# Nanobody swaps against an Actinoplanes anti-sigma factor antagonist

A glycine lies at the heart of this site on the Actinoplanes anti-sigma factor antagonist, leaving a spot with no side chain on a helix otherwise studded with leucine, valine and isoleucine. The binder was a 124-residue nanobody, numbered sequentially rather than by an antibody scheme.

Target sequence: MDQTALIDVELDRGHLPAALVVRISGELDFGTTPKVLSVIEGEPPAGSSMIVDLSEVGFCDSSALGVLILVQQATETVGGRTFLAGAQRQVSSALRVTSLDQLFVMCADVDAALHEIRTA

Starting nanobody: QVQLVESGGGLVQPGGSLRLSCAASGFTSGNIIMAWFRQAPGKEREGVSWLNSYNGVKTYVDSVKDRFTISRHNANNTVYLQMNMLKPEDTAIYYCAAFVIDIPGGYVDFSMYWGQGTQVTVSS

Computed backbone of the complex, before any changes:
């Protein structure tokens, strides 16, 4: 079940204060959730939205969905919205069948999410 | 052990109202999203409304917005779905669900729990 050390998480602060971009690549699952939580601890800053780039994530399990909800809750607490960018088929299907996609703004890519933030 | 028990379903005429209740027990985590789902005959189960028990934020799908209200009674673990202006399209089995997030030892654990459902039928 768990696949440890198969994930990379990078923060792109180049669009603050409007948005923090979190780029995830690899497998997002139970075994990799601690790394994601440690990287995003304390994020995003007040008033910022979060864009989670999932374009390089080919698989997510139930723990991955939990991480995404935690991100959404943290972002909502500081007044921002959470965008999920580039979700591949397996990931988007998991969100849709649980209806958790309704808690996020689903976007084709990071640029689309940034555009929506700028025109709001 | 988490248990969810729905009640309040029934037969109602178009334009009528019903209030569904979900008695929830057995939670060991404080980060819970309570939700209502529904499944019409021959269709996939779909989410209807969500209540984040920690911060109180409520979410609805567009088809029920302004007609349905999710709420929680004060300090008890009973969640309600007030359904007004009911339409034949709202006919379904309604399920209470709980999405529970826990972080044992820094690992994210996400579980979904379901009630057995209560039938709502909107027909003249």
């Amino acid at each position: 079940m768990d696949q440890t050390a198969l994930i990379d998480v990078e923060l792109d602060r180049g669009h603050l204060p409007a948005a923090l971009v979190v780029r995830i690549s690899g497998e997002l699952d139970f075994g990799t959730t601690p790394k994601v939580l440690s990287v995003i601890e304390g994020e995003p800053p007040a008033g910022s939205s979060m864009i989670v780039d999932l374009s390089e994530v080919g698989f997510c399990d139930s723990s991955a969905l939990g991480v995404l909800i935690l991100v959404q809750q943290a972002t909502e607490t500081v007044g921002g919205r959470t965008f999920l960018a580039g979700a591949q088929r397996q990931v988007s299907s998991a969100l849709r069948v649980t209806s958790l996609d309704q808690l996020f703004v689903m976007c084709a890519d990071v640029d689309a999410a940034l555009h929506e933030i700028r025109t709001a | 052990q988490v248990q969810l028990v729905e009640s309040g379903g029934g037969l109602v005429q178009p334009g009528g109202s019903l209030r569904l209740s979900c008695a929830a027990s057995g939670f060991t985590s404080g980060n819970i999203i309570m939700a209502w789902f529904r499944q019409a005959p021959g269709k996939e189960r779909e989410g209807v409304s969500w209540l984040n028990s920690y911060n109180g934020v409520k979410t609805y799908v567009d088809s029920v917005k302004d007609r349905f209200t999710i709420s929680r009674h004060n300090a008890n673990n009973t969640v309600y779905l007030q359904m007004n202006m009911l339409k034949p399209e709202d006919t379904a089995i309604y399920y209470c669900a709980a999405f529970v997030i826990d972080i044992p030892g820094g690992y994210v654990d996400f579980s979904m729990y379901w009630g057995q459902g209560t039938q709502v039928t909107v027909s003249s």

The starting design laid its CDR3 loop across that glycine, target Gly66, while CDR2 and framework residues met the target's Thr98 to Leu103 stretch. Verdicts on binding came from assessing predicted interfaces, so structures and outcomes alike were computed, not measured. Each variant was built on and compared with the current lead, initially the starting design. All swaps were in the binder.

## I101L, Y107N and F110W

In CDR3, Ile101 had touched target Ile69 and Leu70; Tyr107, target Phe30, Gly31 and Pro34; and Phe110, target Ser62, Leu65, Gly66, Ile69 and Leu100. Binding-wise, the variant was predicted to be severely impaired. Leu101 kept its partners, Asn107 retained only Phe30, and Trp110 hydrogen-bonded to the Ser62 backbone but left Ile69. The pose shifted, perhaps to accommodate the larger ring, though no swap was isolated.

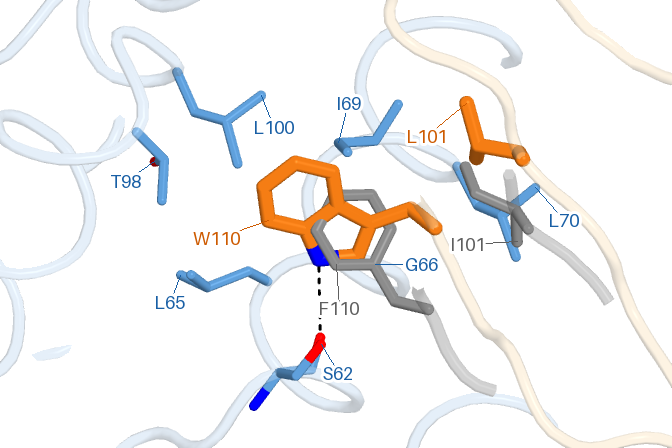
F110W and I101L near target Ser62, Gly66, Ile69 and Leu70, with old side chains gray, new ones orange and target residues blue. Here and below, any dashes link polar atoms that lie close in one sampled model; the discussion ignores those that don't recur across predictions.

## V108T

Val108 of CDR3 had packed against target Thr33, Leu37, Gly66 and Val67, its backbone hydrogen-bonding to Thr33 and Ser63. With V108T, the modelled complex seemed far more loosely bound. Thr108 made no lasting contact. Threonine is shaped like valine, so the likely problem was placing a hydroxyl in a greasy hollow.

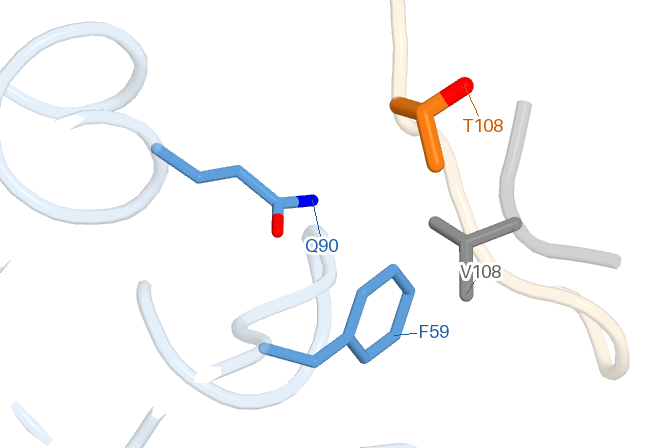
V108T with target Phe59 and Gln90, the old binder overlaid on the new pose.

## V108S

Serine next replaced the valine nestled between target Leu37 and Val67. The sequence containing V108S was predicted to bind much more loosely. Ser108 found no stable partner, the pose moved, and the binder's Ile101 and Ile103 lost contacts too. Small and polar, serine probably could not anchor the loop.

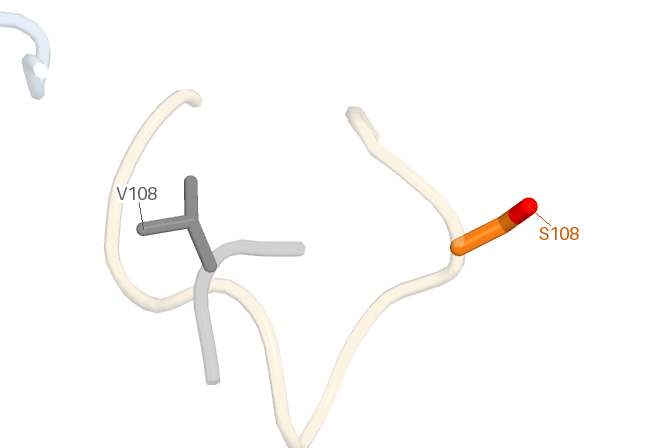
V108S, with the old binder overlaid on the new pose and no target residue close enough to draw.

## V108I

This swap added one carbon to Val108, which had rested over target Gly66. In the prediction, V108I left complex formation essentially unaffected, and it was not adopted. Ile108 kept target Leu37, Gly66, Val67 and the Ser63 backbone bond, but lost Thr33. Staying nonpolar seemed to matter more than exact size.

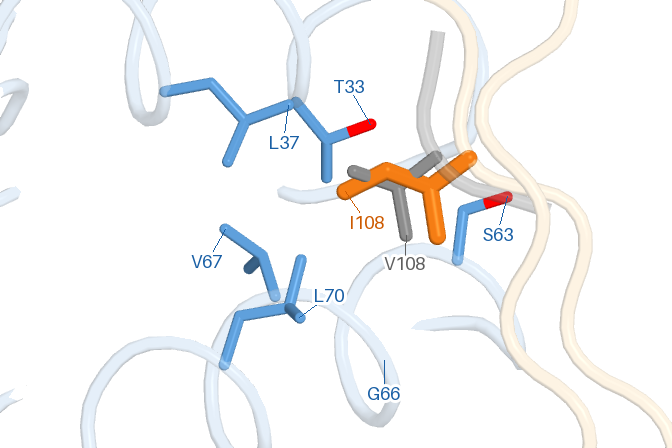
V108I among target Thr33, Leu37, Ser63, Gly66, Val67 and Leu70.

## G106Q, D109G and F110Y

Gly106 had grazed target Thr33, Pro34 and Leu37, Asp109 had brushed target Ser63, and Phe110 had lain against the Gly66 helix. The swaps sharply weakened predicted binding. Gln106 only skimmed Pro34, Gly109 made no steady contact, and Tyr110 lost Leu65. A hydroxyl in nonpolar surroundings or altered loop flexibility could have been responsible.

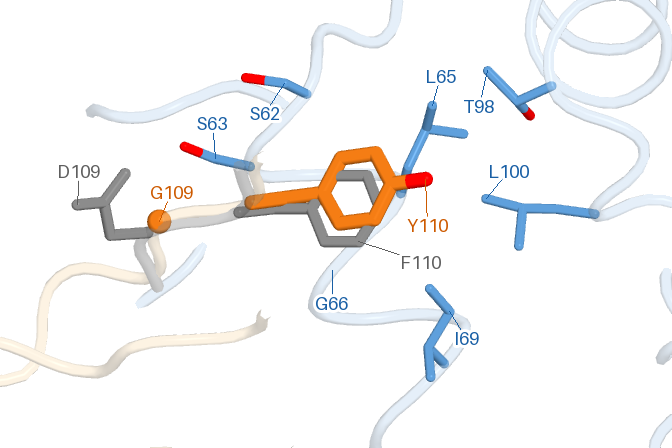
F110Y and D109G near target Ser62, Ser63, Leu65, Gly66 and Leu100.

## I101V

Ile101 had leaned on target Ile69 and Leu70. Binding-wise, the I101V variant was about unchanged in the model, and the current lead stayed. Val101 held both partners and added Gly66, while binder Ile103 reached target Leu70. A smaller branched hydrocarbon apparently covered this patch adequately.

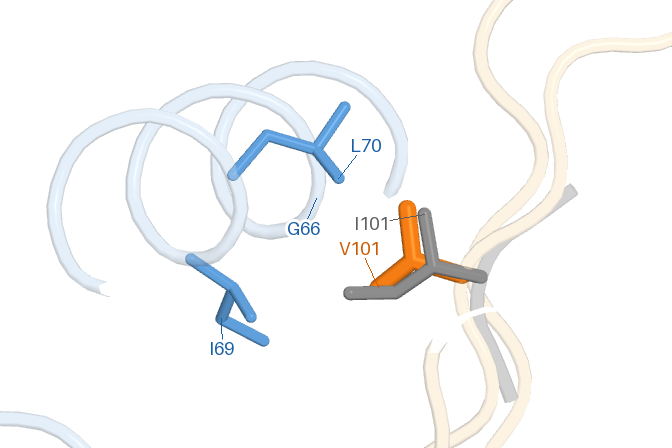
I101V beside target Gly66, Ile69 and Leu70.

## I33R, V57A and F110Y

Ile33 of CDR1 had barely reached target Ile69 and Gln73, Val57 of CDR2 had touched target Glu76, and Phe110 had sat between target Leu65 and Leu100. With these swaps, the predicted complex seemed much looser. Arg33 formed a salt bridge with Glu76 and a hydrogen bond to target Gln72, and Ala57 and Tyr110 kept the old contacts. However, the binder's Tyr107, Val108 and Met112 each lost an interaction, suggesting that new polar links did not compensate for a disturbed CDR3.

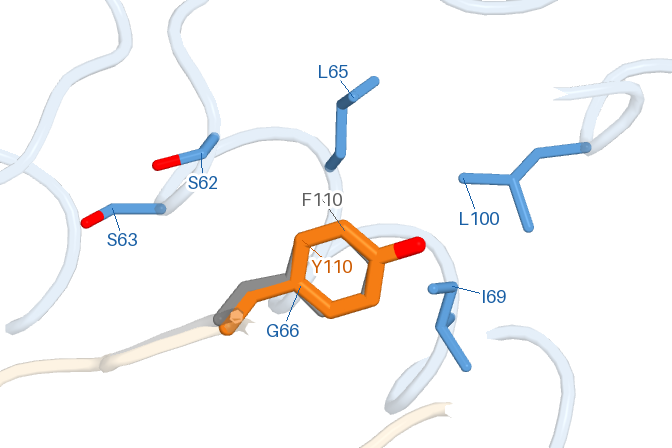
F110Y among target Ser62, Leu65, Gly66, Ile69 and Leu100.

## G106Y

Gly106 had only skirted target Thr33, Pro34 and Leu37. The sequence containing G106Y was expected to bind about as tightly as the current lead and was not kept. Tyr106 packed against Pro34 and Leu37 and hydrogen-bonded to target Glu41. Binder Val108 let go of target Thr33 and Tyr107 of target Gly31, so gains and losses may have cancelled.

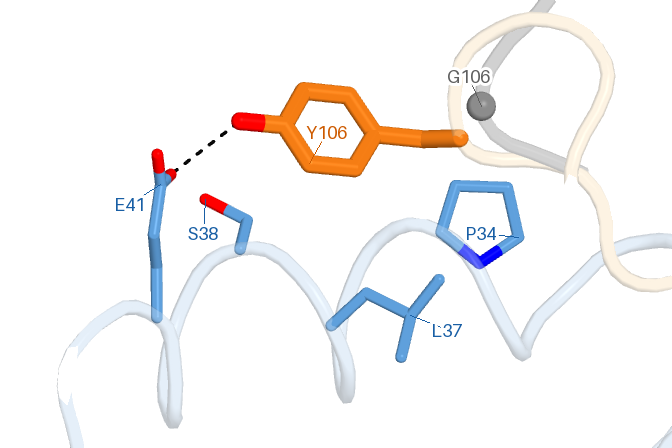
G106Y beside target Pro34, Leu37, Ser38 and Glu41.

## N31I, N52Q and F110P

Asn31 of CDR1 had hydrogen-bonded to target Gln73, which Asn52 of CDR2 brushed, and Phe110 had covered target Leu65, Gly66, Ile69 and Leu100. These swaps likely disfavored complex formation, according to the model. Gln52 bonded to target Gln72, but Ile31 lost its hold and Pro110 reached only target Ser62 and Ser63. Losing the ring's hydrophobic packing plausibly contributed.

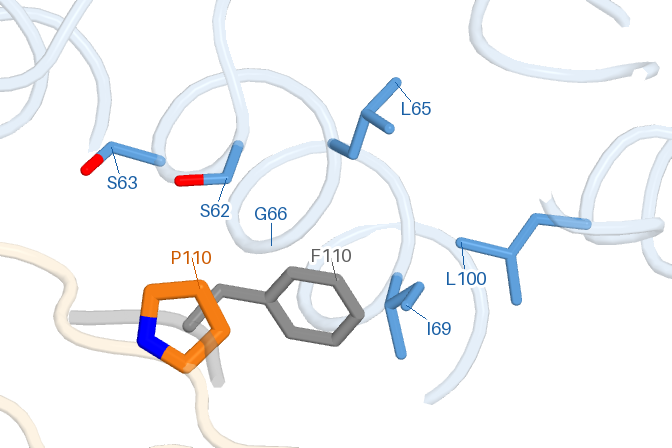
F110P near target Ser62, Ser63, Leu65, Ile69 and Leu100.

## N52S, F99W and V108T

Asn52 had lightly touched target Gln73, Phe99 of CDR3 had packed against target Leu100, and Val108 had filled the hollow at target Gly66. The combination greatly weakened predicted binding. The pose shifted, Trp99 met target Thr98 instead, and neither Ser52 nor Thr108 held a contact. V108T alone had been similarly damaging, so this said little about the other swaps.

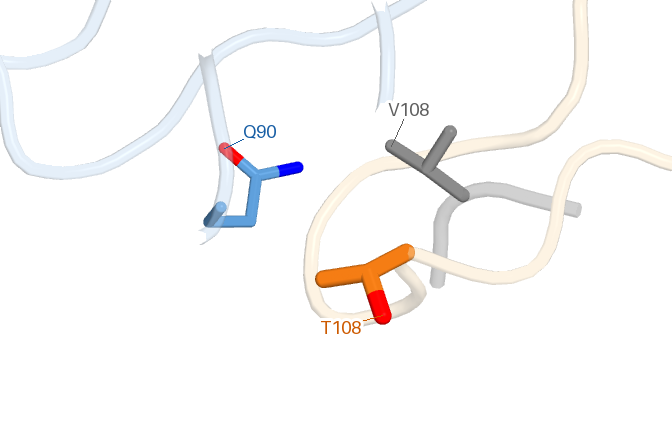
V108T with target Gln90, the old binder overlaid on the new pose.

## F99I, G106D and Y107D

Phe99 had rested on target Leu100, Gly106 had hovered near target Pro34, and Tyr107 had spanned target Phe30, Gly31 and Pro34. Binding-wise, the variant was computed to be impaired. Ile99 scarcely reached Leu100, Asp106 touched Pro34, and Asp107 kept only Phe30. Removing two rings and setting two charges against a nonpolar surface may both have been costly.

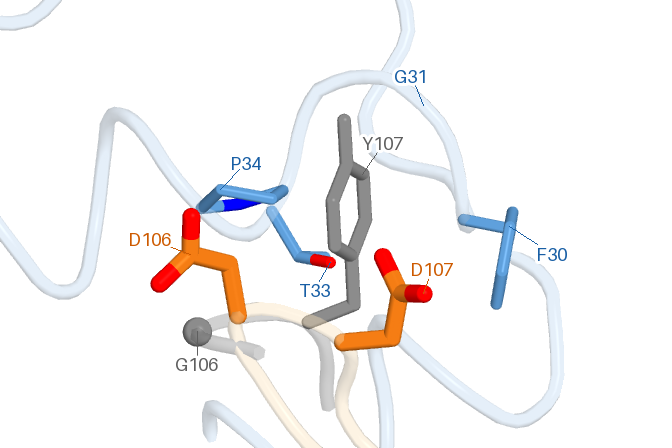
Y107D and G106D near target Phe30, Gly31, Thr33 and Pro34.

## I101Y

Tyrosine replaced the isoleucine that had bridged target Ile69 and Leu70. With I101Y, the modelled complex seemed far less tightly bound. Tyr101 kept only Leu70, and binder Val108 lost target Thr33 and Val67. The ring was probably too bulky here, unsettling the rest of the loop.

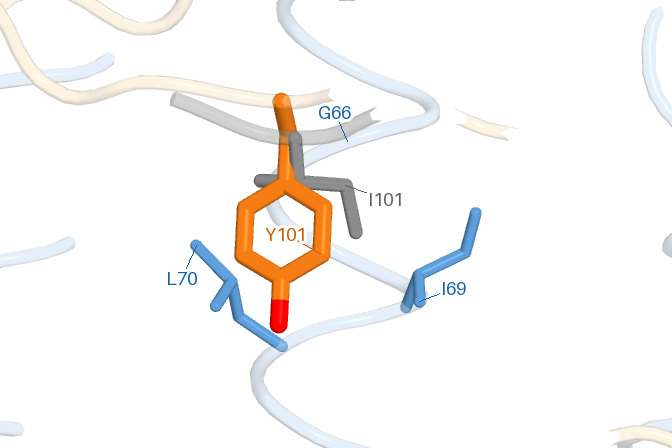
I101Y beside target Gly66, Ile69 and Leu70.

## F99Y

Phe99 had packed against target Leu100. The sequence containing F99Y was predicted to bind more tightly and became the current lead. Tyr99 preserved that packing and hydrogen-bonded to the backbone of target Thr98. Elsewhere, binder Asn52 bonded to target Glu76 and Ile103 met target Leu70. The added hydroxyl probably helped because it found a partner without displacing the ring.

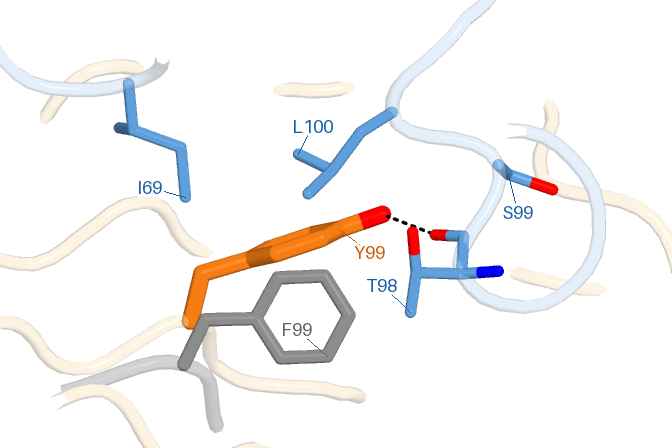
F99Y near target Ile69, Thr98, Ser99 and Leu100.

## V57W, I101M and V108I

In the F99Y lead, Val57 had touched target Glu76, Ile101 target Ile69 and Leu70, and Val108 the hollow around target Gly66. By prediction, the swaps likely disfavored complex formation. Trp57 added target Gln72 and Leu103, Met101 added Gly66, and Ile108 lost Thr33. Hydrogen bonds from the binder's Asn31, Gly47 and Asn52 disappeared, although Asn55 gained one. Extra bulk may have strained the fit; V108I alone had been neutral in the starting design.

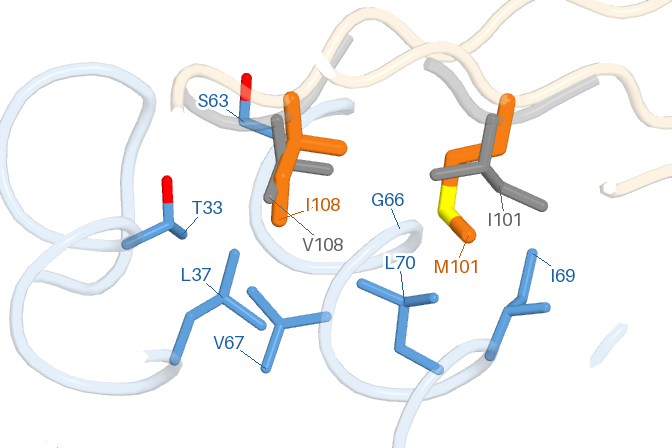
V108I and I101M among target Leu37, Gly66, Val67, Ile69 and Leu70.

## Y107I, V108W and M112T

Tyr107 had contacted target Phe30 and Pro34, Val108 the Gly66 hollow, and Met112 target Thr98. These CDR3 swaps drastically weakened predicted binding. The binder could not be placed reliably, so no new contacts could be trusted. Tryptophan may have overfilled the hollow, but it was not tested alone.

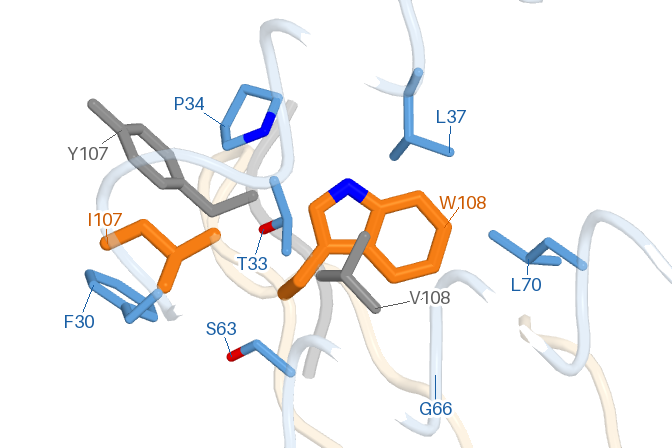
V108W and Y107I with target Phe30, Pro34, Leu37, Gly66 and Leu70.

## Y99T, Y107F and V108N

Tyr99 had engaged target Thr98 and Leu100, Tyr107 target Phe30 and Pro34, and Val108 the surface around target Val67. Binding-wise, the variant was heavily impaired in the prediction. The binder took a different pose, with Phe107 against target Cys60, Asp61, Ser62, Gln90 and Ala94. Thr99 and Asn108 had no steady partners, suggesting that two anchors had been lost together.

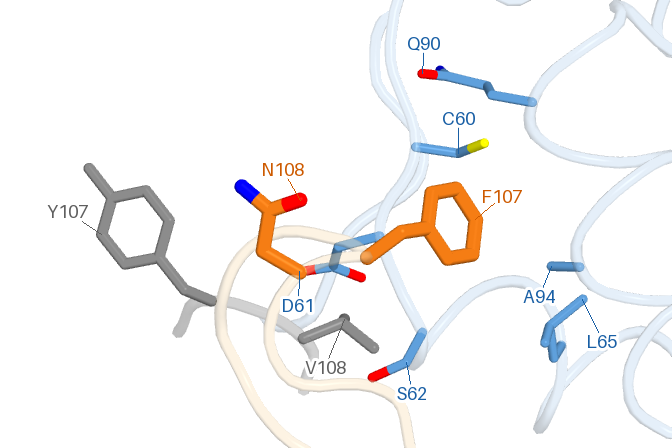
Y107F and V108N with target Cys60, Asp61, Ser62 and Gln90, the old binder overlaid on the new pose.

## N52S, S53F and P104T

Asn52 had packed against target Gln73 and bonded to target Glu76, while Ser53 of CDR2 and Pro104 of CDR3 had made no lasting contact. With these swaps, the modelled complex seemed more tightly bound, and the variant became the current lead. Ser52 merely brushed Gln73, and Phe53 and Thr104 stayed off the target. Binder Trp50 gained target Ser99, while Ile103 lost target Leu37. These contacts did not explain the improvement, and no single swap could be credited.

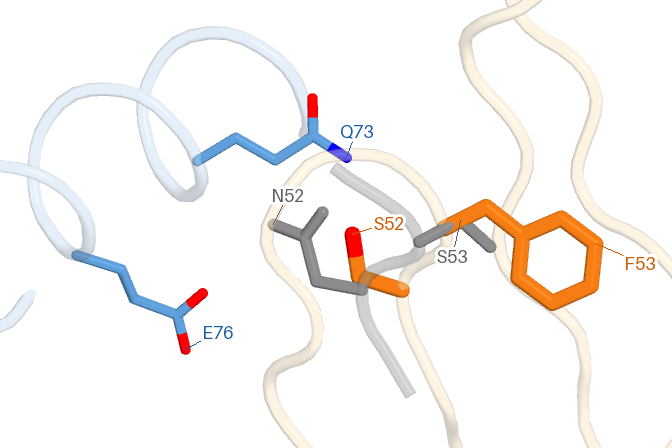
N52S and S53F near target Gln73 and Glu76.

## The resulting design

The best design carried N52S, S53F, F99Y and P104T. Its predicted binding was far better than the start's, and its interface was modelled with confidence.

Final nanobody: QVQLVESGGGLVQPGGSLRLSCAASGFTSGNIIMAWFRQAPGKEREGVSWLSFYNGVKTYVDSVKDRFTISRHNANNTVYLQMNMLKPEDTAIYYCAAYVIDITGGYVDFSMYWGQGTQVTVSS

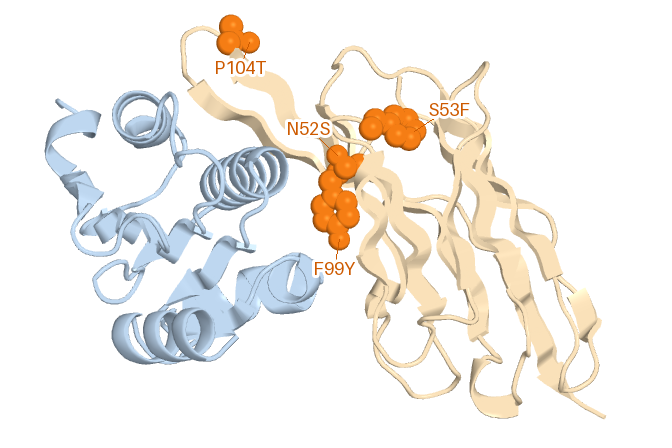
The whole final complex, with the target pale blue, the binder pale orange and side chains that differ from the start as orange spheres.

## What this target wants from a binder

The predictions favored a compact, hydrophobic CDR3 over target Gly66. Binder position 108 called for valine or isoleucine against target Leu37 and Val67, with a backbone bond to Ser63. Position 101 suited isoleucine or valine against target Ile69 and Leu70. Position 99 did best with tyrosine, packing on target Leu100 while bonding to the Thr98 backbone.

Phe110 and Tyr107 appeared worth keeping as ring contacts with the target's Gly66 helix and Phe30 patch, although they were only ever replaced alongside other swaps. Around this core, the binder's Asn31 and Asn55 bonded to target Gln73 and Glu76, while Phe37, Gly47 and Trp50 held target Ser99.

The models argued against polar side chains at binder position 108, a bulky ring at 101, and extra peripheral contacts that came at the expense of CDR3's fit.